The target was a DUF2835 family protein from Nitrospirota, possibly a single domain of it, with the sequence: MPEVRVFLDISAQEFLAYYQGRADAVLARANDGRTVQFPARVLRPFLTRQGIVGEFLIRFDEQQKFVAIQRLHEEAPPSRTSETS

The starting binder was a nanobody of 126 residues, with the sequence: QVQLQESGGGLVQAGGSLRLSCAASGRIDRPLLMGWYRQAPGKEREFVATIDKNGLINYADSVKGRFTISRDNAKNTVYLQMNSLKPEDTAVYYCAAREVIMARGFVILLTTGYYWGQGTQVTVSS

Modelled complex:
Amino acid sequence: MPEVRVFLDISAQEFLAYYQGRADAVLARANDGRTVQFPARVLRPFLTRQGIVGEFLIRFDEQQKFVAIQRLHEEAPPSRTSETS
Amino acid sequence: QVQLQESGGGLVQAGGSLRLSCAASGRIDRPLLMGWYRQAPGKEREFVATIDKNGLINYADSVKGRFTISRDNAKNTVYLQMNSLKPEDTAVYYCAAREVIMARGFVILLTTGYYWGQGTQVTVSS
């Protein structure tokens, strides 16, 4: 399983746990139904004010270790409704 | 805070089945990723399976196809159906819960908020 596609919609508030040192990893279901786990830190370059939003291609090696991640489309992150508590 | 109580362990012949249960109680302030770990004598505790409240499941390779995890959200209870048991499955099975941040299609695993049960012995004789 060298590559999987996932859609992410992580709010900036949800990803705040990463900067507080509380986030370890993300466990996600790929579009093909597989469950994948990858380090939370690899999402950092994709963070905007809208959070981490989009479709991503994630590659793993033969030992199922994370190798790389790329965003599959230039963004146009949707406007985020304001949030309270 | 969160307390976990396992049940369902016991002695079974190789090839047999057992079903473990784990009920969570107490103050549950965040969604929990719940699951099972096991520890054989003289070995480190190892992952078996997890499930979140939306049904996102992960299994260790050694149990795929033989074990099935499920969850009853109304009872805050998870179950592990263990089929085709082998002597190497002999271990104390611990229920575990881990606080997470839930989102659509994924969870963020937190570095804190781990809870463990007392463990239940599973013994598989040859």

Numbering runs sequentially along each chain and follows no antibody scheme, and residues belong to the binder unless assigned to the target. All structures and effects described here were computed, and none was verified by measurement.

The site centred on the target strand from D24 to R29. The binder's third hypervariable loop, CDR3, ran alongside it, making backbone hydrogen bonds through G105, V107 and L109, while F106 lay in a largely nonpolar pocket formed by target L8, D9, I10, V26 and A28. R98 formed a salt bridge with target D24, and R104 with target D9. From CDR2, L56 rested on target L27, R29 and T35.

In the first round, I57W/R98K in the binder was predicted to leave binding much as it was. I57 had made a backbone hydrogen bond to target T35, whereas W57 only grazed target R29 and T35. K98 kept the positive charge but lost the salt bridge to target D24. The contacts did not explain why these losses cost so little, and the starting design remained the running best.

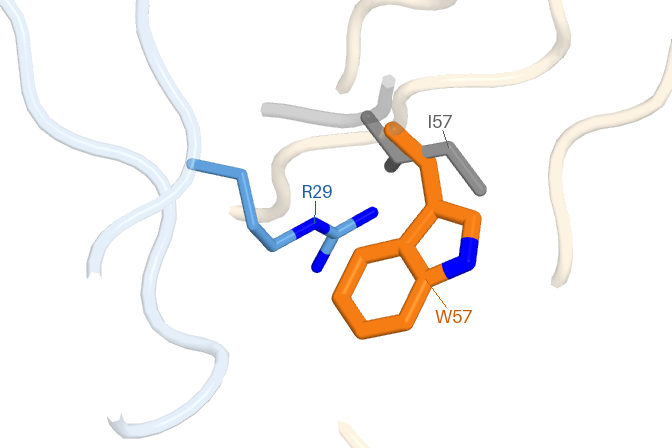
I57W is shown near target R29, with the old side chain in gray, the new one in orange and target residues in blue. In every panel, a dashed line is a polar contact in that particular model; the description keeps to bonds found in a majority of the models.

Relative to the running best, I57Q/F106Y/I108M/L109D seemed in the model to disfavor complex formation. No reliable pose emerged, so only the old contacts could be examined: I57 with target T35, F106 in the pocket, I108 against target E14 and A23, and L109 along target D24 and A25. An aspartate beside target D24 may have been repelled, although this round could not separate the substitutions.

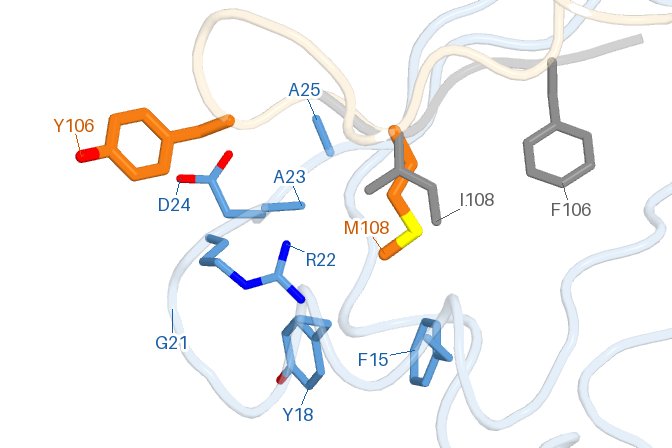
I108M and F106Y are shown with target F15, Y18 and G21 to A25.

With G105D/L110Y, predicted binding deteriorated, and the binder could not be placed with confidence. G105 had paired with the backbone of target R29, and L110 had leaned on target R22. A new charge at the edge of the paired strands or a bulkier ring at 110 could each have disturbed the loop.

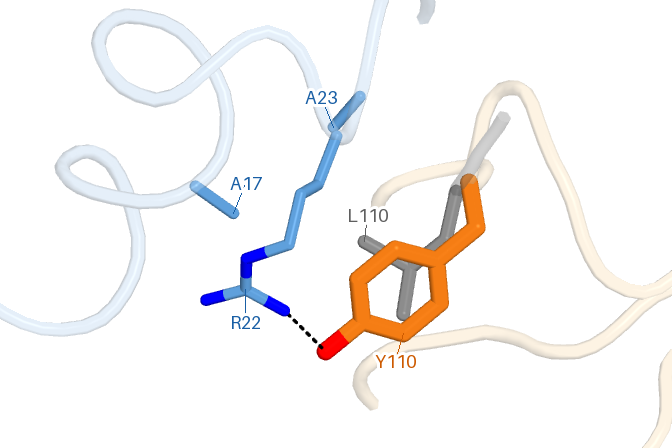
L110Y is shown with target A17, R22 and A23.

The N58L/L109W variant of the fourth round lost predicted affinity and gave no dependable complex. N58 had only brushed target L27 and Q37, while L109 had both paired with the target strand and rested on target A25. Fitting a large indole into that closely held segment was a plausible difficulty, though it was not tested alone.

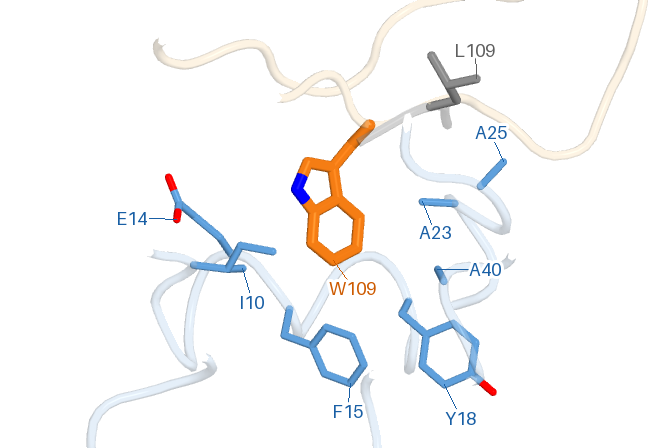
L109W is shown among target I10, E14, F15, Y18, A23, A25 and A40.

R98Y/V107Y was also predicted to weaken binding, leaving the pose uncertain. Tyrosine could not reproduce the salt bridge from R98 to target D24, but its loss had been tolerated in the first round. This suggested that added aromatic bulk mattered more, perhaps at V107, whose backbone had paired with target L27.

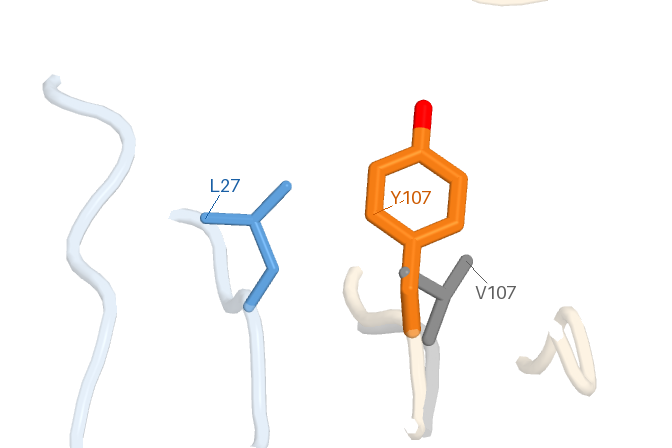
V107Y is shown beside target L27.

In the sixth round, I101K/R104H appeared to disfavor the modelled complex. The substitutions replaced a nonpolar contact between I101 and target E14 with a flexible, charged side chain, and removed the arginine that bridged to target D9. Without a trustworthy pose, their contributions could not be told apart.

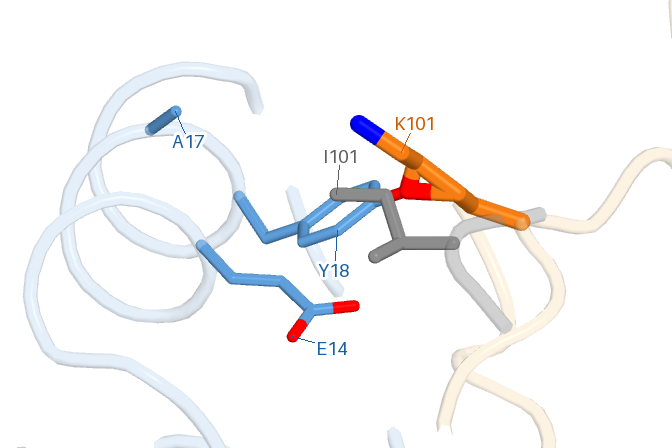
I101K is shown with target E14, A17 and Y18.

With G55N/I57R/N58D/G105D, computed binding again fell below that of the running best, still the starting design, and no pose was well defined. G55 and N58 had made only glancing contacts, while I57 and G105 had made backbone hydrogen bonds to target T35 and R29, respectively. G105D had now appeared in two unfavorable variants, but the new charges in CDR2 offered another explanation.

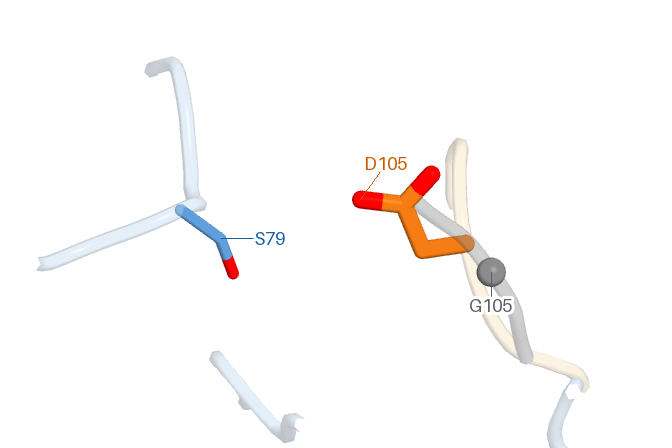
G105D is shown with target S79.

The F106M variant gained greatly in predicted affinity and became the running best. M106 touched the same target residues as phenylalanine had, namely L8, D9, I10, V26 and A28, and the backbone bond from G105 to target R29 was lost. The gain therefore belonged to this substitution but was not evident from the contacts. A flexible side chain may simply have settled into the pocket more easily.

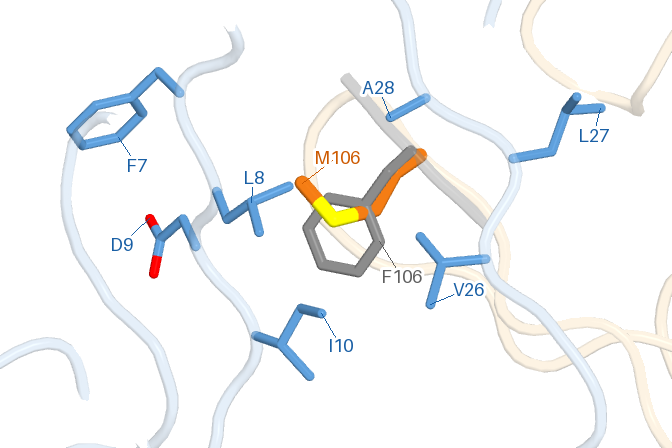
F106M is shown with target F7 to I10 and V26 to A28.

In the ninth round, D52S/V100T/G105N/M106Y was predicted to strengthen binding further and was carried forward. Positions 52 and 100 had no lasting target contact before or after. N105 restored the backbone pairing with target R29 and also bonded to the backbone of target F7. Y106 lay against target D9, I10 and A28 and formed hydrogen bonds with the target's D9 backbone and E14. Meanwhile, L56 exchanged target T35 for A28, and R104 lost its salt bridge to target D9. The new polar contacts around the pocket may have outweighed that loss.

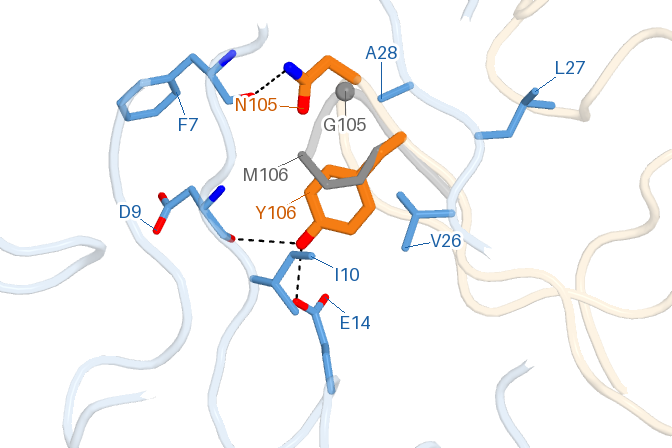
M106Y and G105N are shown with target F7, D9, I10, E14 and V26 to A28.

Relative to this running best, A103H/Y114S seemed to disfavor the computed complex strongly. A103 had lightly touched target E14, and Y114 target D24, but neither replacement held a contact. The pose shifted, bringing M102 onto target I10 and E14 and R104 into a salt bridge with the latter. In exchange, G55, L56 and N105 lost contacts with target R29, A28 and F7, respectively. Peripheral residues thus appeared able to influence how the whole binder sat.

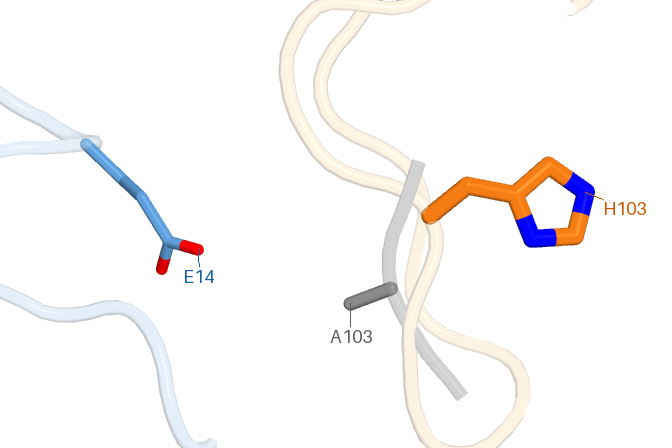
A103H is shown near target E14.

With L56E/R98K/Y106D/L110D, predicted binding deteriorated sharply and no credible pose remained. L56 had covered target L27, A28 and R29, Y106 had occupied the pocket, and L110 had skimmed target R22 and A23. Carboxylates are costly to bury against nonpolar surfaces, which probably counted for more than the previously tolerated R98K beside target D24.

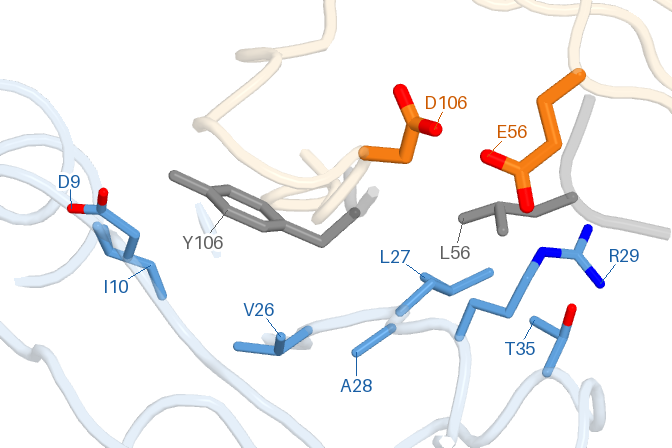
Y106D and L56E are shown with target D9, I10, V26 to R29 and T35.

The L110H variant of the twelfth round lost much of its predicted affinity. L110 had made only slight contact with target R22 and A23, and H110 actually lay more firmly against target R22. The contacts did not account for the loss, although the position may have needed an aliphatic side chain.

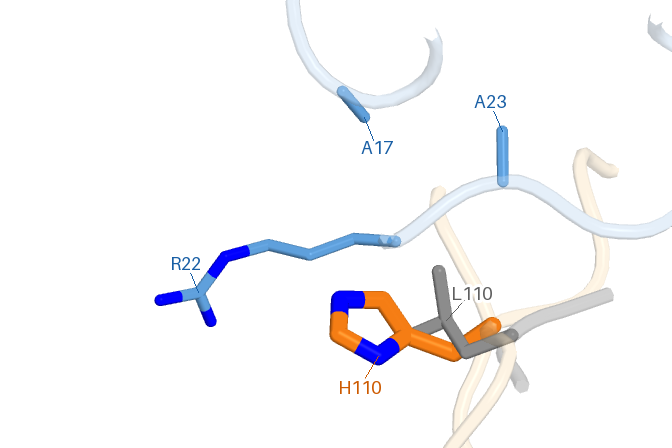
L110H is shown with target A17, R22 and A23.

N58L/Y114V was predicted to strengthen binding, and both substitutions were retained. L58 rested on target T35 as asparagine had, while V114 gave up a marginal contact with target D24. Elsewhere, D61 gained a hydrogen bond to target Q64, T112 settled against target R22, and I108 left target A23. Leucine may have suited the threonine's methyl group better, though neither substitution was isolated. Its acceptance here also pointed toward L109W as the difficulty in the fourth round.

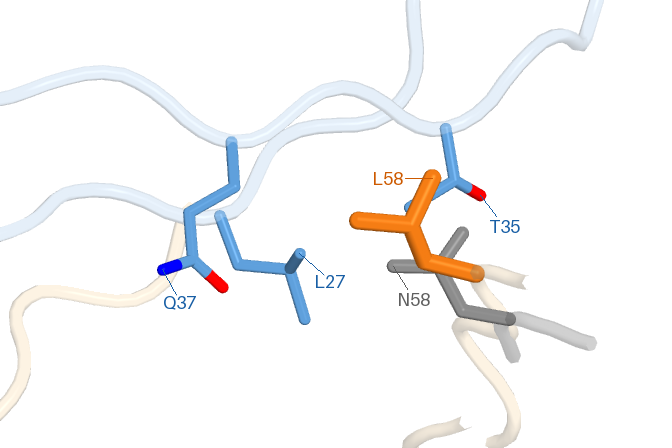
N58L is shown with target L27, T35 and Q37.

Y59L/Y106V seemed to leave modelled complex formation unaffected and was not adopted. Position 59 made no stable target contact with either side chain. In this comparison, the running best was modelled with CDR3 displaced by one residue along the target strand, so that Y106 paired with the backbone of target R29 and V107 lay against target L8 and I10. V106 returned to the pocket, touching target I10, V26 and A28. N105 and L110 gained contacts while D61 and T112 lost those just acquired, suggesting that the two alignments, or registers, were similarly favorable.

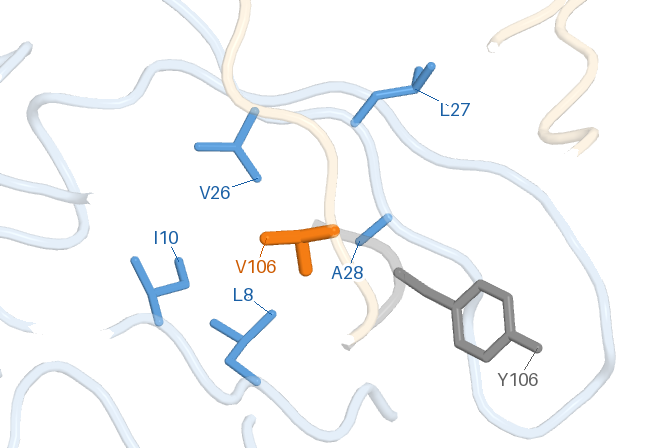
Y106V is shown with target L8, I10 and V26 to A28, with the old binder laid onto the new pose.

With I57Q/L58Y/R104K/V107W, computed binding fell far below that of the running best. Q57 kept the backbone bond to target T35, and Y58 moved from that residue to target Q64. K104 lost the arginine's hydrogen bond to the target D9 backbone and its salt bridge with target E14. W107 left target L8 and I10 to pair with target L27, which L56 no longer touched. Both the lost arginine and an indole too large for the pocket were plausible causes.

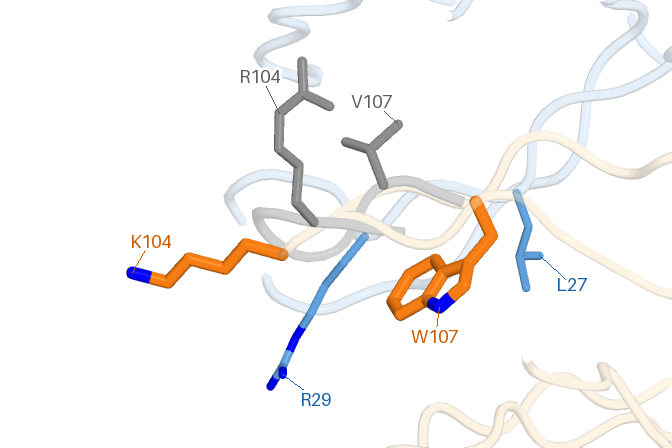
V107W and R104K are shown with target L27 and R29, with the old binder laid onto the new pose.

The R30S/Y106W variant gained predicted affinity and became the running best. W106 kept the backbone pairing with target R29 and added packing against it, as a broad indole can do with an arginine. Neither R30 nor S30 held a target contact, but R30 had been close to target R22 in the starting design, so relief of charge repulsion may also have contributed.

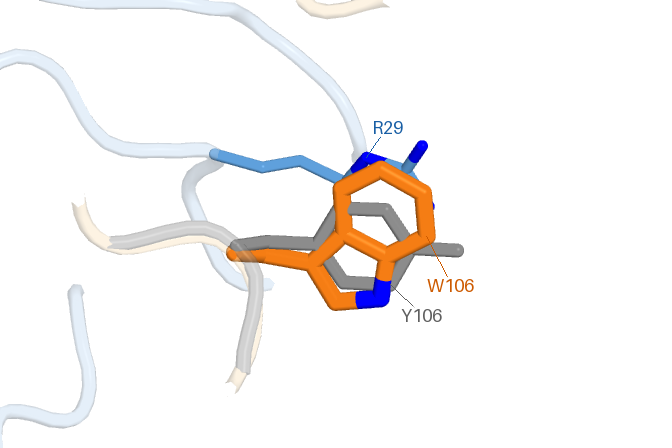
Y106W is shown beside target R29.

In the seventeenth round, L56F/L109I was predicted to leave binding about as it was, and the running best was kept. F56 preserved the contacts with target L27, A28 and R29 and extended to target T35. Whereas L109 had rested on target A23, I109 paired with target D24 and A25, as in the original register, and touched target L27. I108 took over target A23, but I57 lost its bond to target T35 and T112 its packing on target R22, so gains and losses apparently balanced.

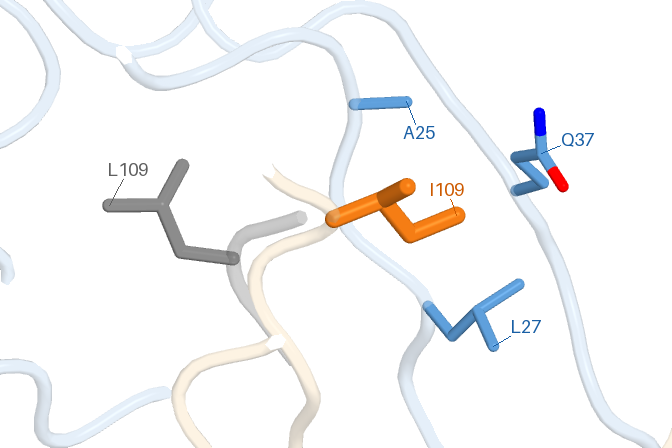
L109I is shown with target A25, L27 and Q37, with the old binder laid onto the new pose.

Relative to the running best, L56Y seemed to disfavor the modelled complex markedly. Y56 retained target L27 but lost target A28 and R29. Since phenylalanine had been tolerated here, albeit alongside L109I, the likelier problem was the hydroxyl, which added length and polarity at a closely packed surface.

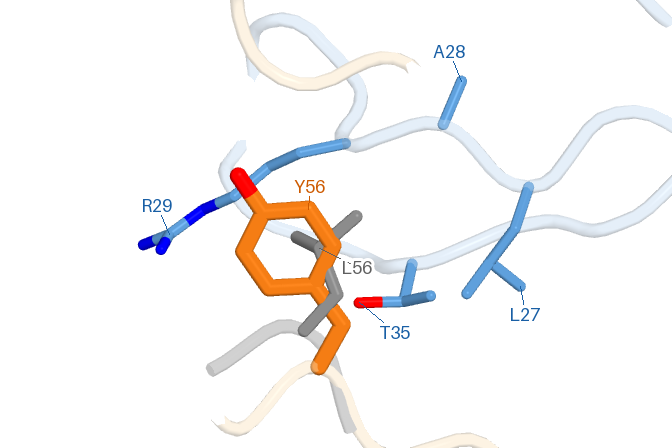
L56Y is shown with target L27, A28, R29 and T35.

With I101W/R104Q/L109F/L110F, predicted binding deteriorated greatly. W101 moved from target A17 to Y18 and A23, and F109 reached beyond target A23 to I10, F15, Y18, V26 and A40. F110 kept the backbone pairing with target D24 and A25 while spreading onto target V26, L27 and Q37. Q104 still bonded to the target D9 backbone but lost the salt bridge to target E14. Broader packing thus brought no net benefit, perhaps because of crowding or the missing charge.

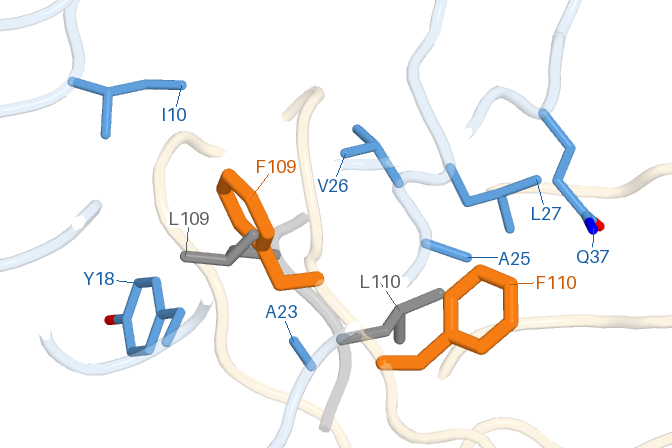
L109F and L110F are shown with target I10, Y18, A23, A25 to L27 and Q37.

The best design overall came from the sixteenth round and carried R30S/D52S/N58L/V100T/G105N/F106W/Y114V. It had a confidently modelled interface and was predicted to bind far better than the starting nanobody.

Its sequence was: QVQLQESGGGLVQAGGSLRLSCAASGRIDSPLLMGWYRQAPGKEREFVATISKNGLILYADSVKGRFTISRDNAKNTVYLQMNSLKPEDTAVYYCAARETIMARNWVILLTTGVYWGQGTQVTVSS

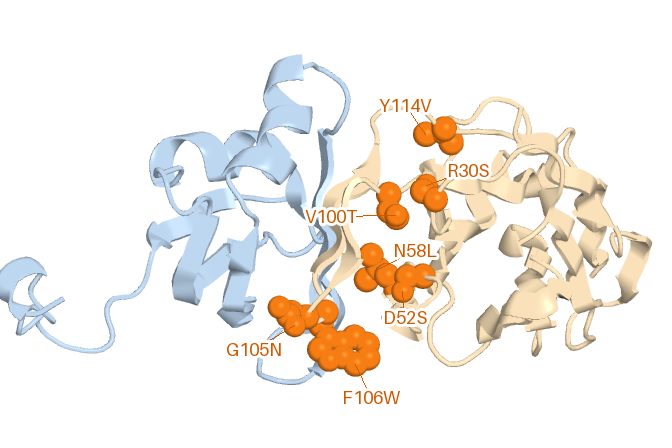
The final complex is shown with the target in pale blue, the binder in pale orange and the side chains that differ from the start as orange spheres.

Taken together, the predictions favored a CDR3 that paired its backbone with the target strand from D24 to R29. In the best design, W106, I108 and L110 provided that pairing, T112 continued it to target R22, V107 covered target L8 and I10, and L109 rested on target A23. Position 106 was the most productive, with methionine improving the predictions on its own, and tyrosine and tryptophan doing so alongside other substitutions. Its needs appeared to depend on register, since methionine, tyrosine or valine could occupy the pocket, while tryptophan lay against target R29. Around this core, the favored design had leucine at 56 over target L27 to R29, leucine at 58 on target T35, neutral asparagine at 105, and arginine at 104 reaching target D9 and E14. The salt bridge from R98 to target D24 seemed more dispensable.

The predictions argued most directly against tyrosine at 56 and histidine at 110, each tested alone. With less certainty, because the substitutions came in groups, they also disfavored replacing R104, placing acidic residues at 56, 105, 106, 109 or 110, and introducing large aromatics at 107, 109 or 110, where modest aliphatic side chains were preferred.